The target is an HK97 gp10 family phage protein from Mycobacteriales: MAVRIKFNEAGFRALLTSAGAQALVDEHAQRMVSGANAVPSTTQPAHQGPYYEVEDGSDGDRARRRVVTTDARAAAHEAKTHALLRQL

The starting design is a 94-residue minibinder: QSLRLDFDYYYERSAGRHTVEIVLDLEGFIERMKEIARRYAAELAARGAPGVITTEDLRRALEEEARSSPDFTPAEVRALEAEAPDENTEVTVD

Computed backbone of the complex, before any changes:
Amino acid sequence: MAVRIKFNEAGFRALLTSAGAQALVDEHAQRMVSGANAVPSTTQPAHQGPYYEVEDGSDGDRARRRVVTTDARAAAHEAKTHALLRQL
Amino acid sequence: QSLRLDFDYYYERSAGRHTVEIVLDLEGFIERMKEIARRYAAELAARGAPGVITTEDLRRALEEEARSSPDFTPAEVRALEAEAPDENTEVTVD
Repeated sequence: MAVRIKFNEAGFRALLTSAGAQALVDEHAQRMVSGANAVPSTTQPAHQGPYYEVEDGSDGDRARRRVVTTDARAAAHEAKTHALLRQL
Repeated sequence: QSLRLDFDYYYERSAGRHTVEIVLDLEGFIERMKEIARRYAAELAARGAPGVITTEDLRRALEEEARSSPDFTPAEVRALEAEAPDENTEVTVD
């Protein structure tokens, strides 16, 4: 008795862009943003809104998210503190 | 060996913005899913039950393994459950 296996490669590739994969990447990105935003500002006045946010970066091949500085002041904060890089 | 999802990070500074790009490294994950599917196929063949291992069958096998093993996180199981295609692996017995 011989056993033959044929994988549905298209089915496996579909998992890469699935809503589940999108949710996993998004969840991880959100954790990174939360950690980065927990680093205190070193300047006044208080920043309006968070320094970091999640953007969708997905394409047809991969679930992808981007964590970005929200404005020029947030970019300066990142350059000074590395709050986002420390989440890696 | 545990089944783990790995993330790749790409840092970029351009146009006055700092960006970390996050992608899921799924090639290793797919190879582990294929390994689990091979084990399940061997069990089907031993019972004389050829057929197709659907994505649903594989998902159920992964859920059962996750409940009995620390190899999967709940998030990984949820991701596998959400958007699985109907057919994943064909098994034939000659």

Binder strand 2 pairs with the target strand running from R65 to T69, and binder strand 4 pairs with the target's N-terminal strand. Binder helix 1 lies against target I5, F7, F12 and L16, while strand 1 and helix 3 meet the target helix carrying L24 and H28. All structures and outcomes here are computed predictions, untested by experiment.

## E87K+T92Q

For E87K+T92Q, we'd expect binding on par with the starting design's. Binder position 87 loses a backbone hydrogen bond to target N8, and Q92 rests against target R4 without T92's backbone pairing. Neither bond seems essential, and the starting design stays.

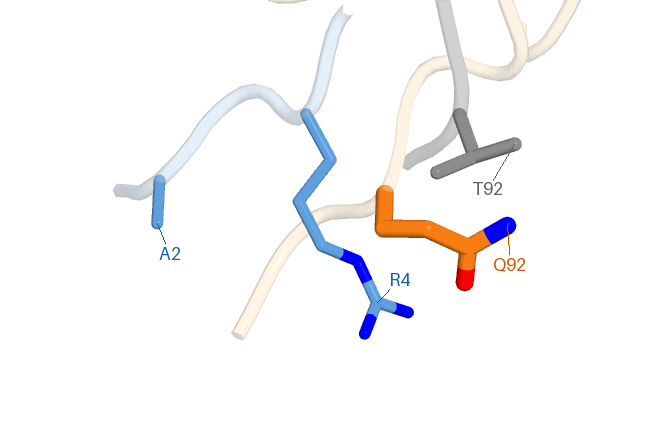
T92Q beside target A2 and R4, with the old side chain in gray, the new in orange and target residues in blue. Dashes in these pictures mark polar contacts in a single prediction; the description keeps to bonds found in a majority of the models.

## K34W+P85Y

With K34W+P85Y in place, the binder is predicted to hold the target more loosely. Binder K34, in helix 1, normally touches target F7 and F12 and forms a salt bridge with E9, while loop residue P85 has no steady contact. The mutant cannot be placed reliably, leaving the cause open.

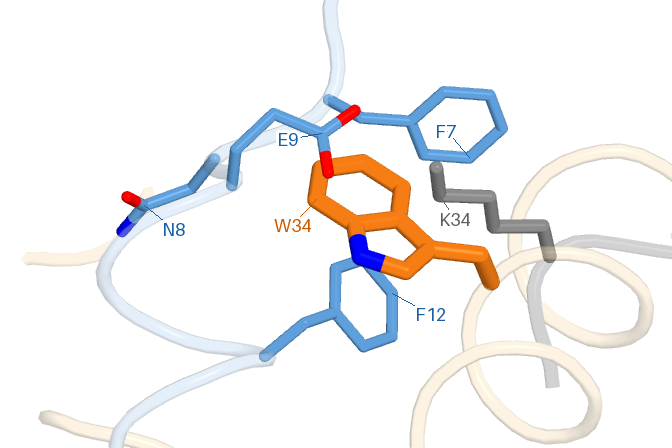
K34W overlaid on the earlier pose, near target F7, N8, E9 and F12.

## R17M+K34V

Swapping in R17M+K34V is expected to leave a far weaker binder. Two salt bridges become impossible: binder R17, in strand 2, with target E55, and binder K34 with target E9. Lost charge pairing is a plausible cause, though there is no dependable pose to inspect.

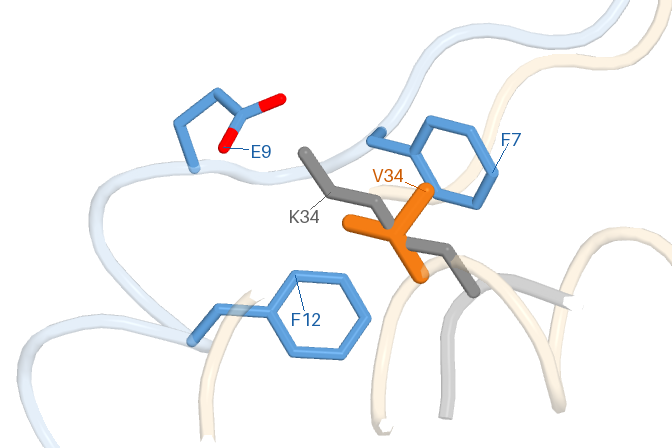
K34V overlaid on the earlier pose, near target F7, E9 and F12.

## A82L+E90R

The A82L+E90R mutant should bind about as well as the starting design. In helix 3, binder A82 only grazes target G20, whereas L82 reaches target L15, to no evident benefit. Binder R90 keeps the backbone hydrogen bond with target K6, which needs no particular side chain. Neither mutation is kept.

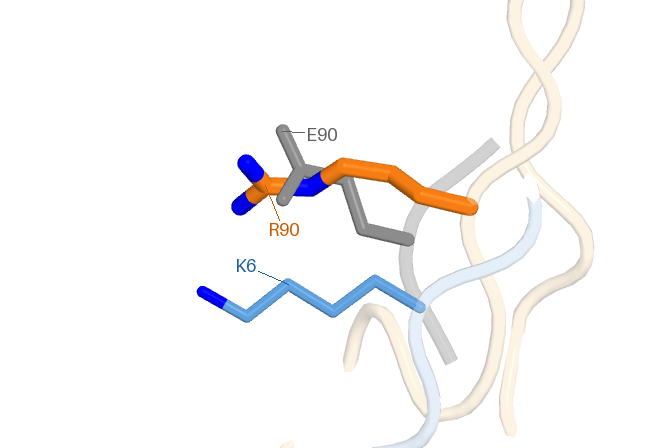
E90R beside target K6.

## E27D

For E27D, we'd expect binding to match the starting design's. The shorter acid in helix 1 loses its salt bridge with target R62, and binder N88 releases target N8 and F12. These contacts appear dispensable, and the mutation is set aside.

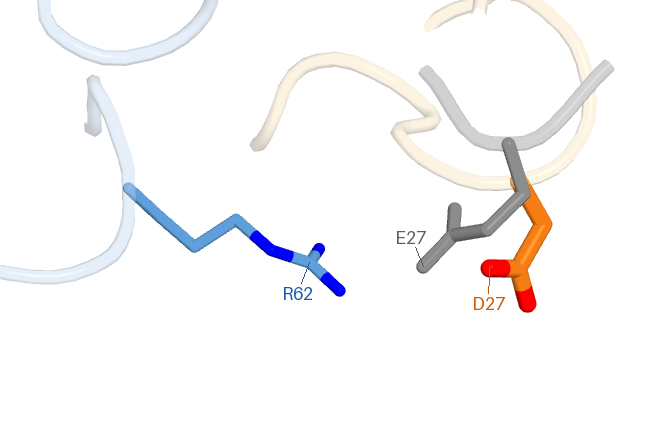
E27D near target R62.

## E76K

With E76K, the binder is predicted to bind as before. Binder E76, in helix 3, just brushes target L24; lysine packs against it and pairs with target E27. It also approaches the positive target R31, which may cancel the gain. The binder keeps E76.

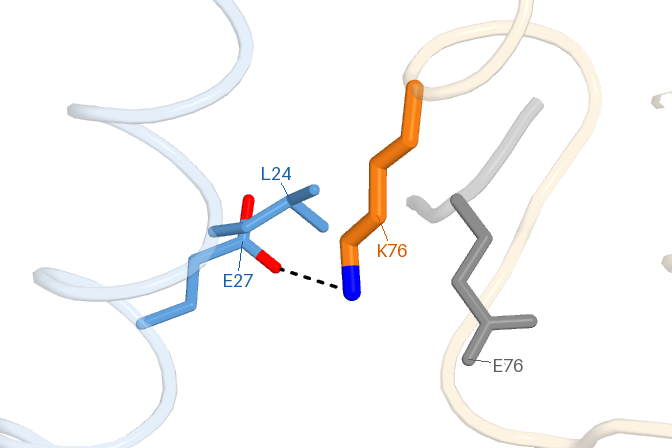
E76K beside target L24 and E27, with the old binder overlaid on the new pose.

## L26T+L80D

Swapping in L26T+L80D should leave a much weaker binder. Binder L26, in helix 1, normally rests on target L16, and L80, in helix 3, skims target L15. No reliable pose emerges, but polar or charged groups probably suit this greasy patch poorly.

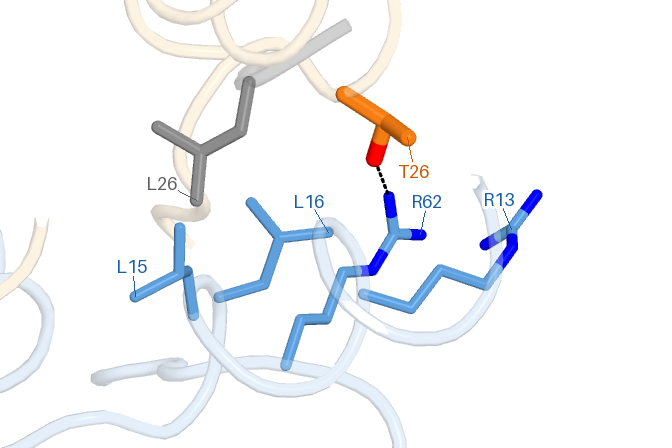
L26T with target R13, L15, L16 and R62.

## N88H

The N88H mutant should bind as well as the starting design, which remains the best design so far. This binder loop position gives up backbone pairing with target N8 and packing against F12, leaving only glancing contact with target K6 and N8. As with E27D, the loss seems tolerable.

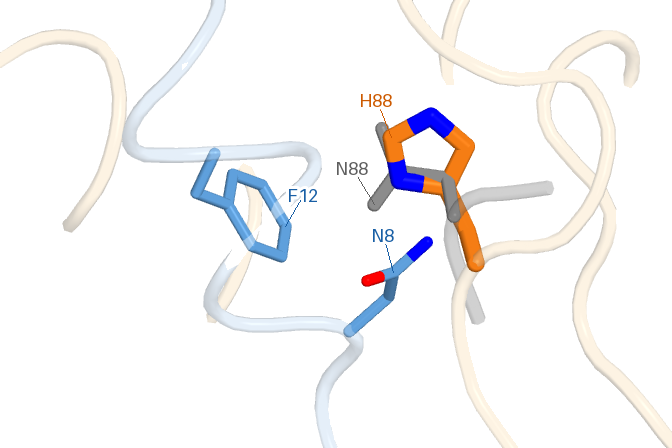
N88H near target N8 and F12.

## R78Y+E81F

For R78Y+E81F, we'd expect stronger binding than the starting design's. Neither new helix 3 residue touches the target steadily, and binder R78's salt bridge with target E27 disappears. Meanwhile, strand 1 rearranges: binder F7 moves from target V25 and H28 to M32 and L88, and binder L5 meets target H28 as binder Y9 loses its hydrogen bond there. This repacking may help, but the mutated residues' own contacts don't explain the gain. Both mutations carry forward.

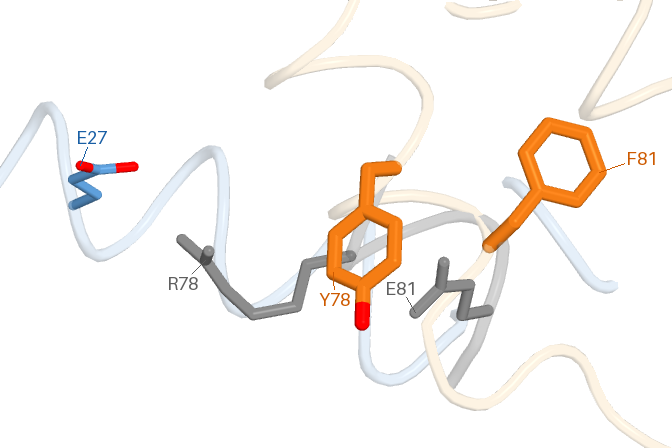
R78Y+E81F with target E27.

## R17G+I22E

With R17G+I22E added, the binder is predicted to bind far more loosely than the best design so far. Glycine removes the salt bridge to target E55. Binder I22 sits against target V25, A29 and M32; glutamate keeps the backbone pairing with target R65 but loses V25 and M32. A charge in this nonpolar spot is probably costly, though either strand 2 mutation could be responsible.

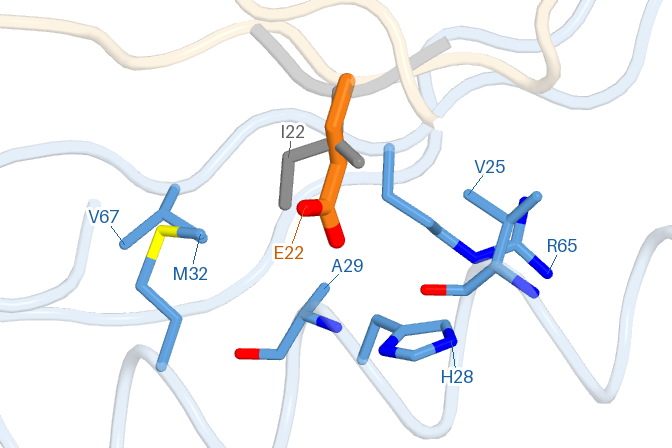
I22E among target V25, H28, A29, M32, R65 and V67.

## Y9F+L80F

Swapping in Y9F+L80F is expected to weaken binding. Without its hydroxyl, binder residue 9 cannot hydrogen-bond to target E78, and the ring moves from target L84 and L85 to H28, M32 and L88. Binder F80 adds target L15 and L24 to its A21 contact, so broader packing at one position doesn't guarantee a better design.

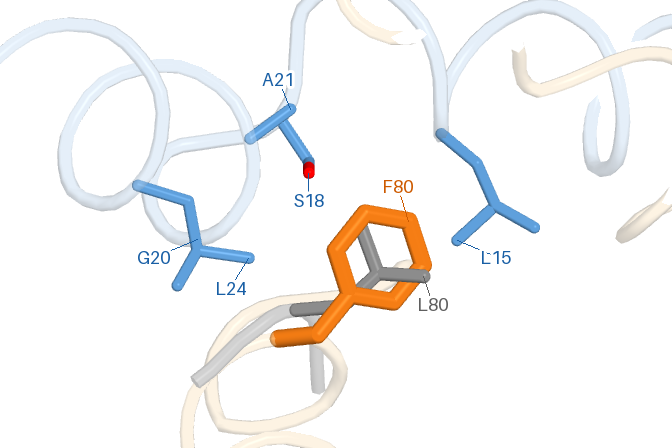
L80F among target L15, S18, G20, A21 and L24.

## V23Y+L58Y

The V23Y+L58Y mutant should bind more tightly than the best design so far. Binder Y23, in strand 2, keeps valine's partners, target R62 and R64, and aromatic rings often lie favorably against arginine. In helix 2, binder Y58 packs against target F12, which leucine hardly reaches. Elsewhere, binder F29 gains target L16. Either mutation may supply the benefit, and both are kept.

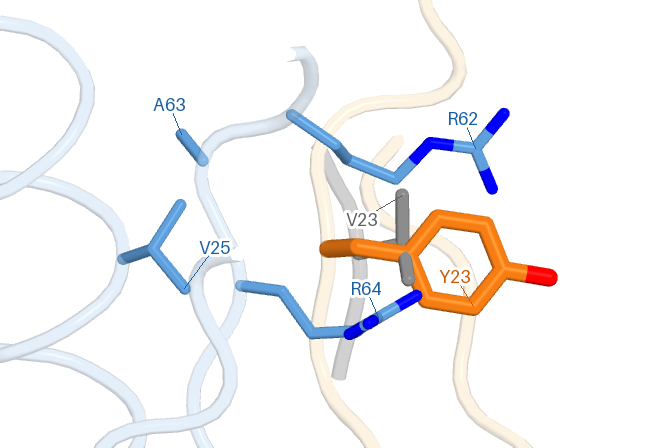
V23Y with target V25, R62, A63 and R64.

## H18G

For H18G, we'd expect far weaker binding than that of the best design so far. The backbone hydrogen bonds to target T69 survive, but the ring's packing against target T69, A75 and E78 vanishes. Strand pairing alone seems insufficient here, and glycine may also loosen binder strand 2.

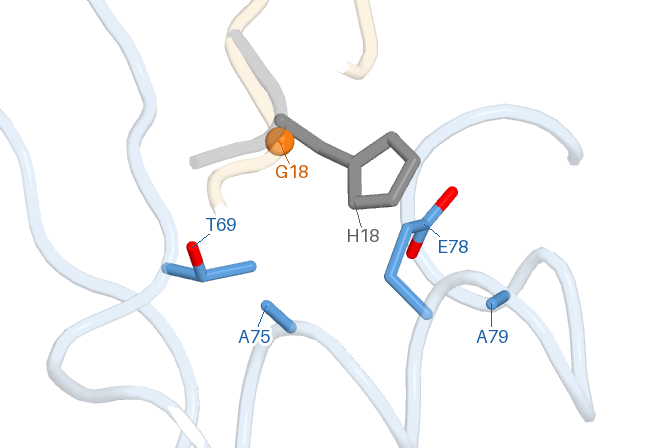
H18G beside target T69, A75, E78 and A79.

## R38D

With R38D, the binder is predicted to hold the target much more loosely. Binder R38, in helix 1, lays its long side chain against target I5. Aspartate finds no lasting contact and the pose shifts, suggesting that a short acid cannot replace arginine's reach and hydrocarbon stem.

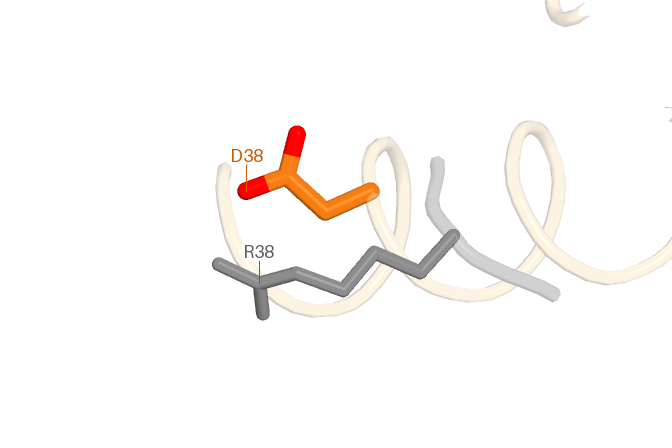
R38D, with the old binder overlaid on the new pose.

## F29V+F81M

Swapping in F29V+F81M should leave a weaker binder. In the best design so far, binder F29 covers target L16, and binder F81 now reaches target L15. Neither replacement keeps a steady contact, so at least one of these large rings probably matters.

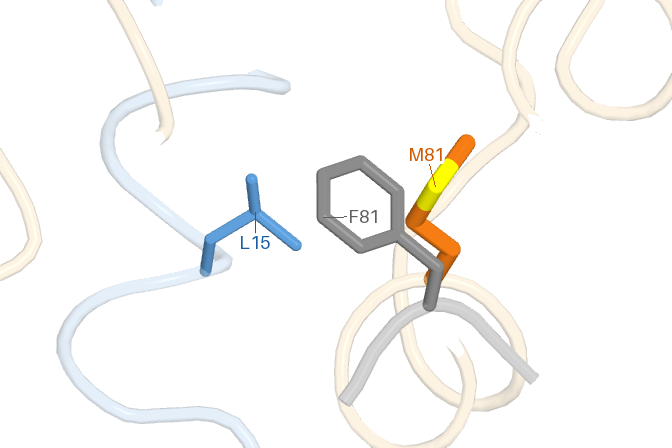
F81M near target L15.

## E87L

The E87L mutant should bind more tightly than the best design so far, and it carries forward. Binder E87 now only grazes target N8, whereas leucine settles against target G11, F12 and L15. Binder F29 also gains target F12 and L15. Leucine likely extends a hydrophobic cluster; the lysine tried in this loop earlier makes no steady contact.

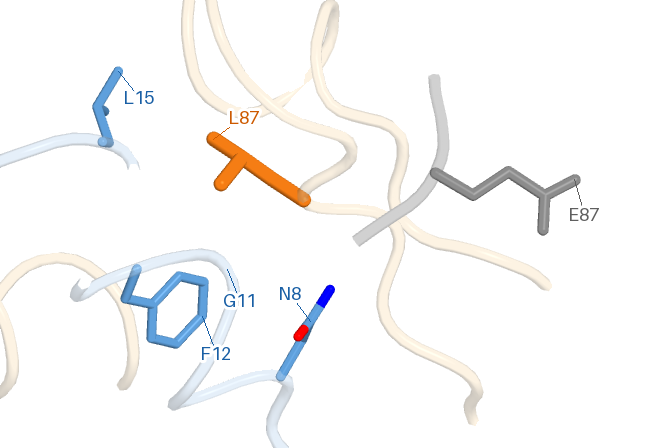
E87L with target N8, G11, F12 and L15, the old binder overlaid on the new pose.

## E76V

For E76V, we'd expect weaker binding than that of the best design so far. Binder E76 now hydrogen-bonds to target H28 and forms a salt bridge with target R31; valine retains only the packing on target L24. Losing the polar contacts probably explains the drop. Lysine, tolerated in the starting design, makes a salt bridge of its own.

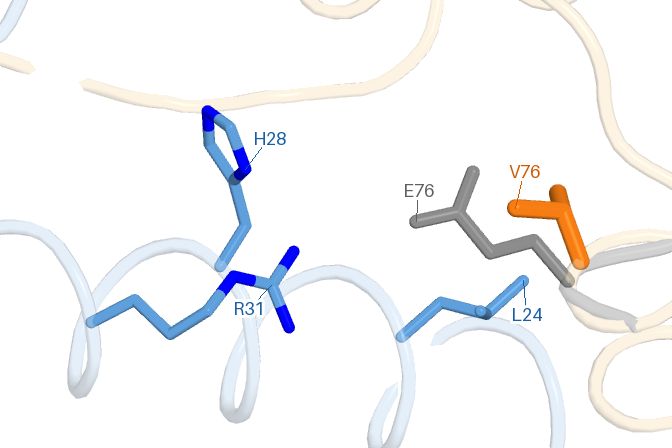
E76V beside target L24, H28 and R31.

## Y58F

With Y58F, the binder is predicted to bind as before. Either ring lies against target F12, suggesting that the hydroxyl adds little. The binder keeps Y58.

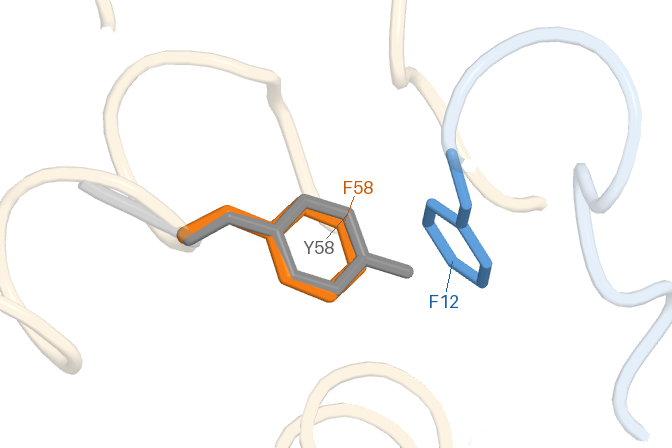
Y58F beside target F12.

## What the predictions favor

The best design overall carries V23Y+L58Y+R78Y+E81F+E87L and is predicted to bind far more tightly than the start: QSLRLDFDYYYERSAGRHTVEIYLDLEGFIERMKEIARRYAAELAARGAPGVITTEDYRRALEEEARSSPDFTPAEVYALFAEAPDLNTEVTVD

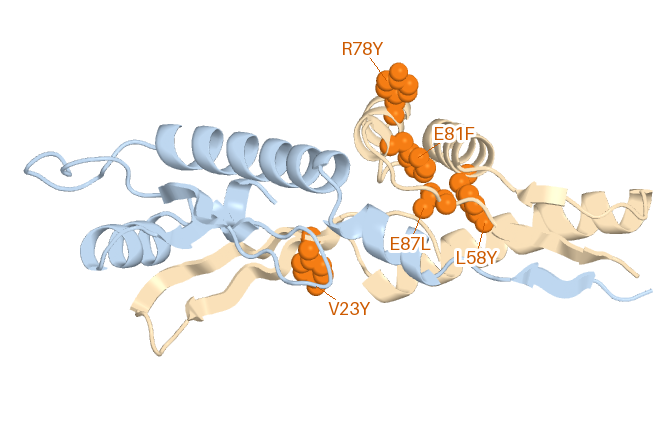
The final complex, with the target in pale blue, the binder in pale orange and side chains that differ from the start as orange spheres.

The predictions favor two paired strands supported by hydrophobic cover over target F12, L15 and L16. Binder L87 is the clearest case. Aromatic rings at binder positions 29, 58 and 81 and leucine at 26 also suit that patch, though their support comes from double mutants, as does that for R17, nonpolar I22 and Y23 in strand 2, Y9 in strand 1 and K34 in helix 1.

Single mutants favor keeping binder H18 for its ring packing, R38 for its reach to target I5, and a charged residue with a partner at 76. The changes to avoid, by these predictions, are trimming those side chains, stripping position 76 of its polar contacts, and putting acids against the target's nonpolar surfaces.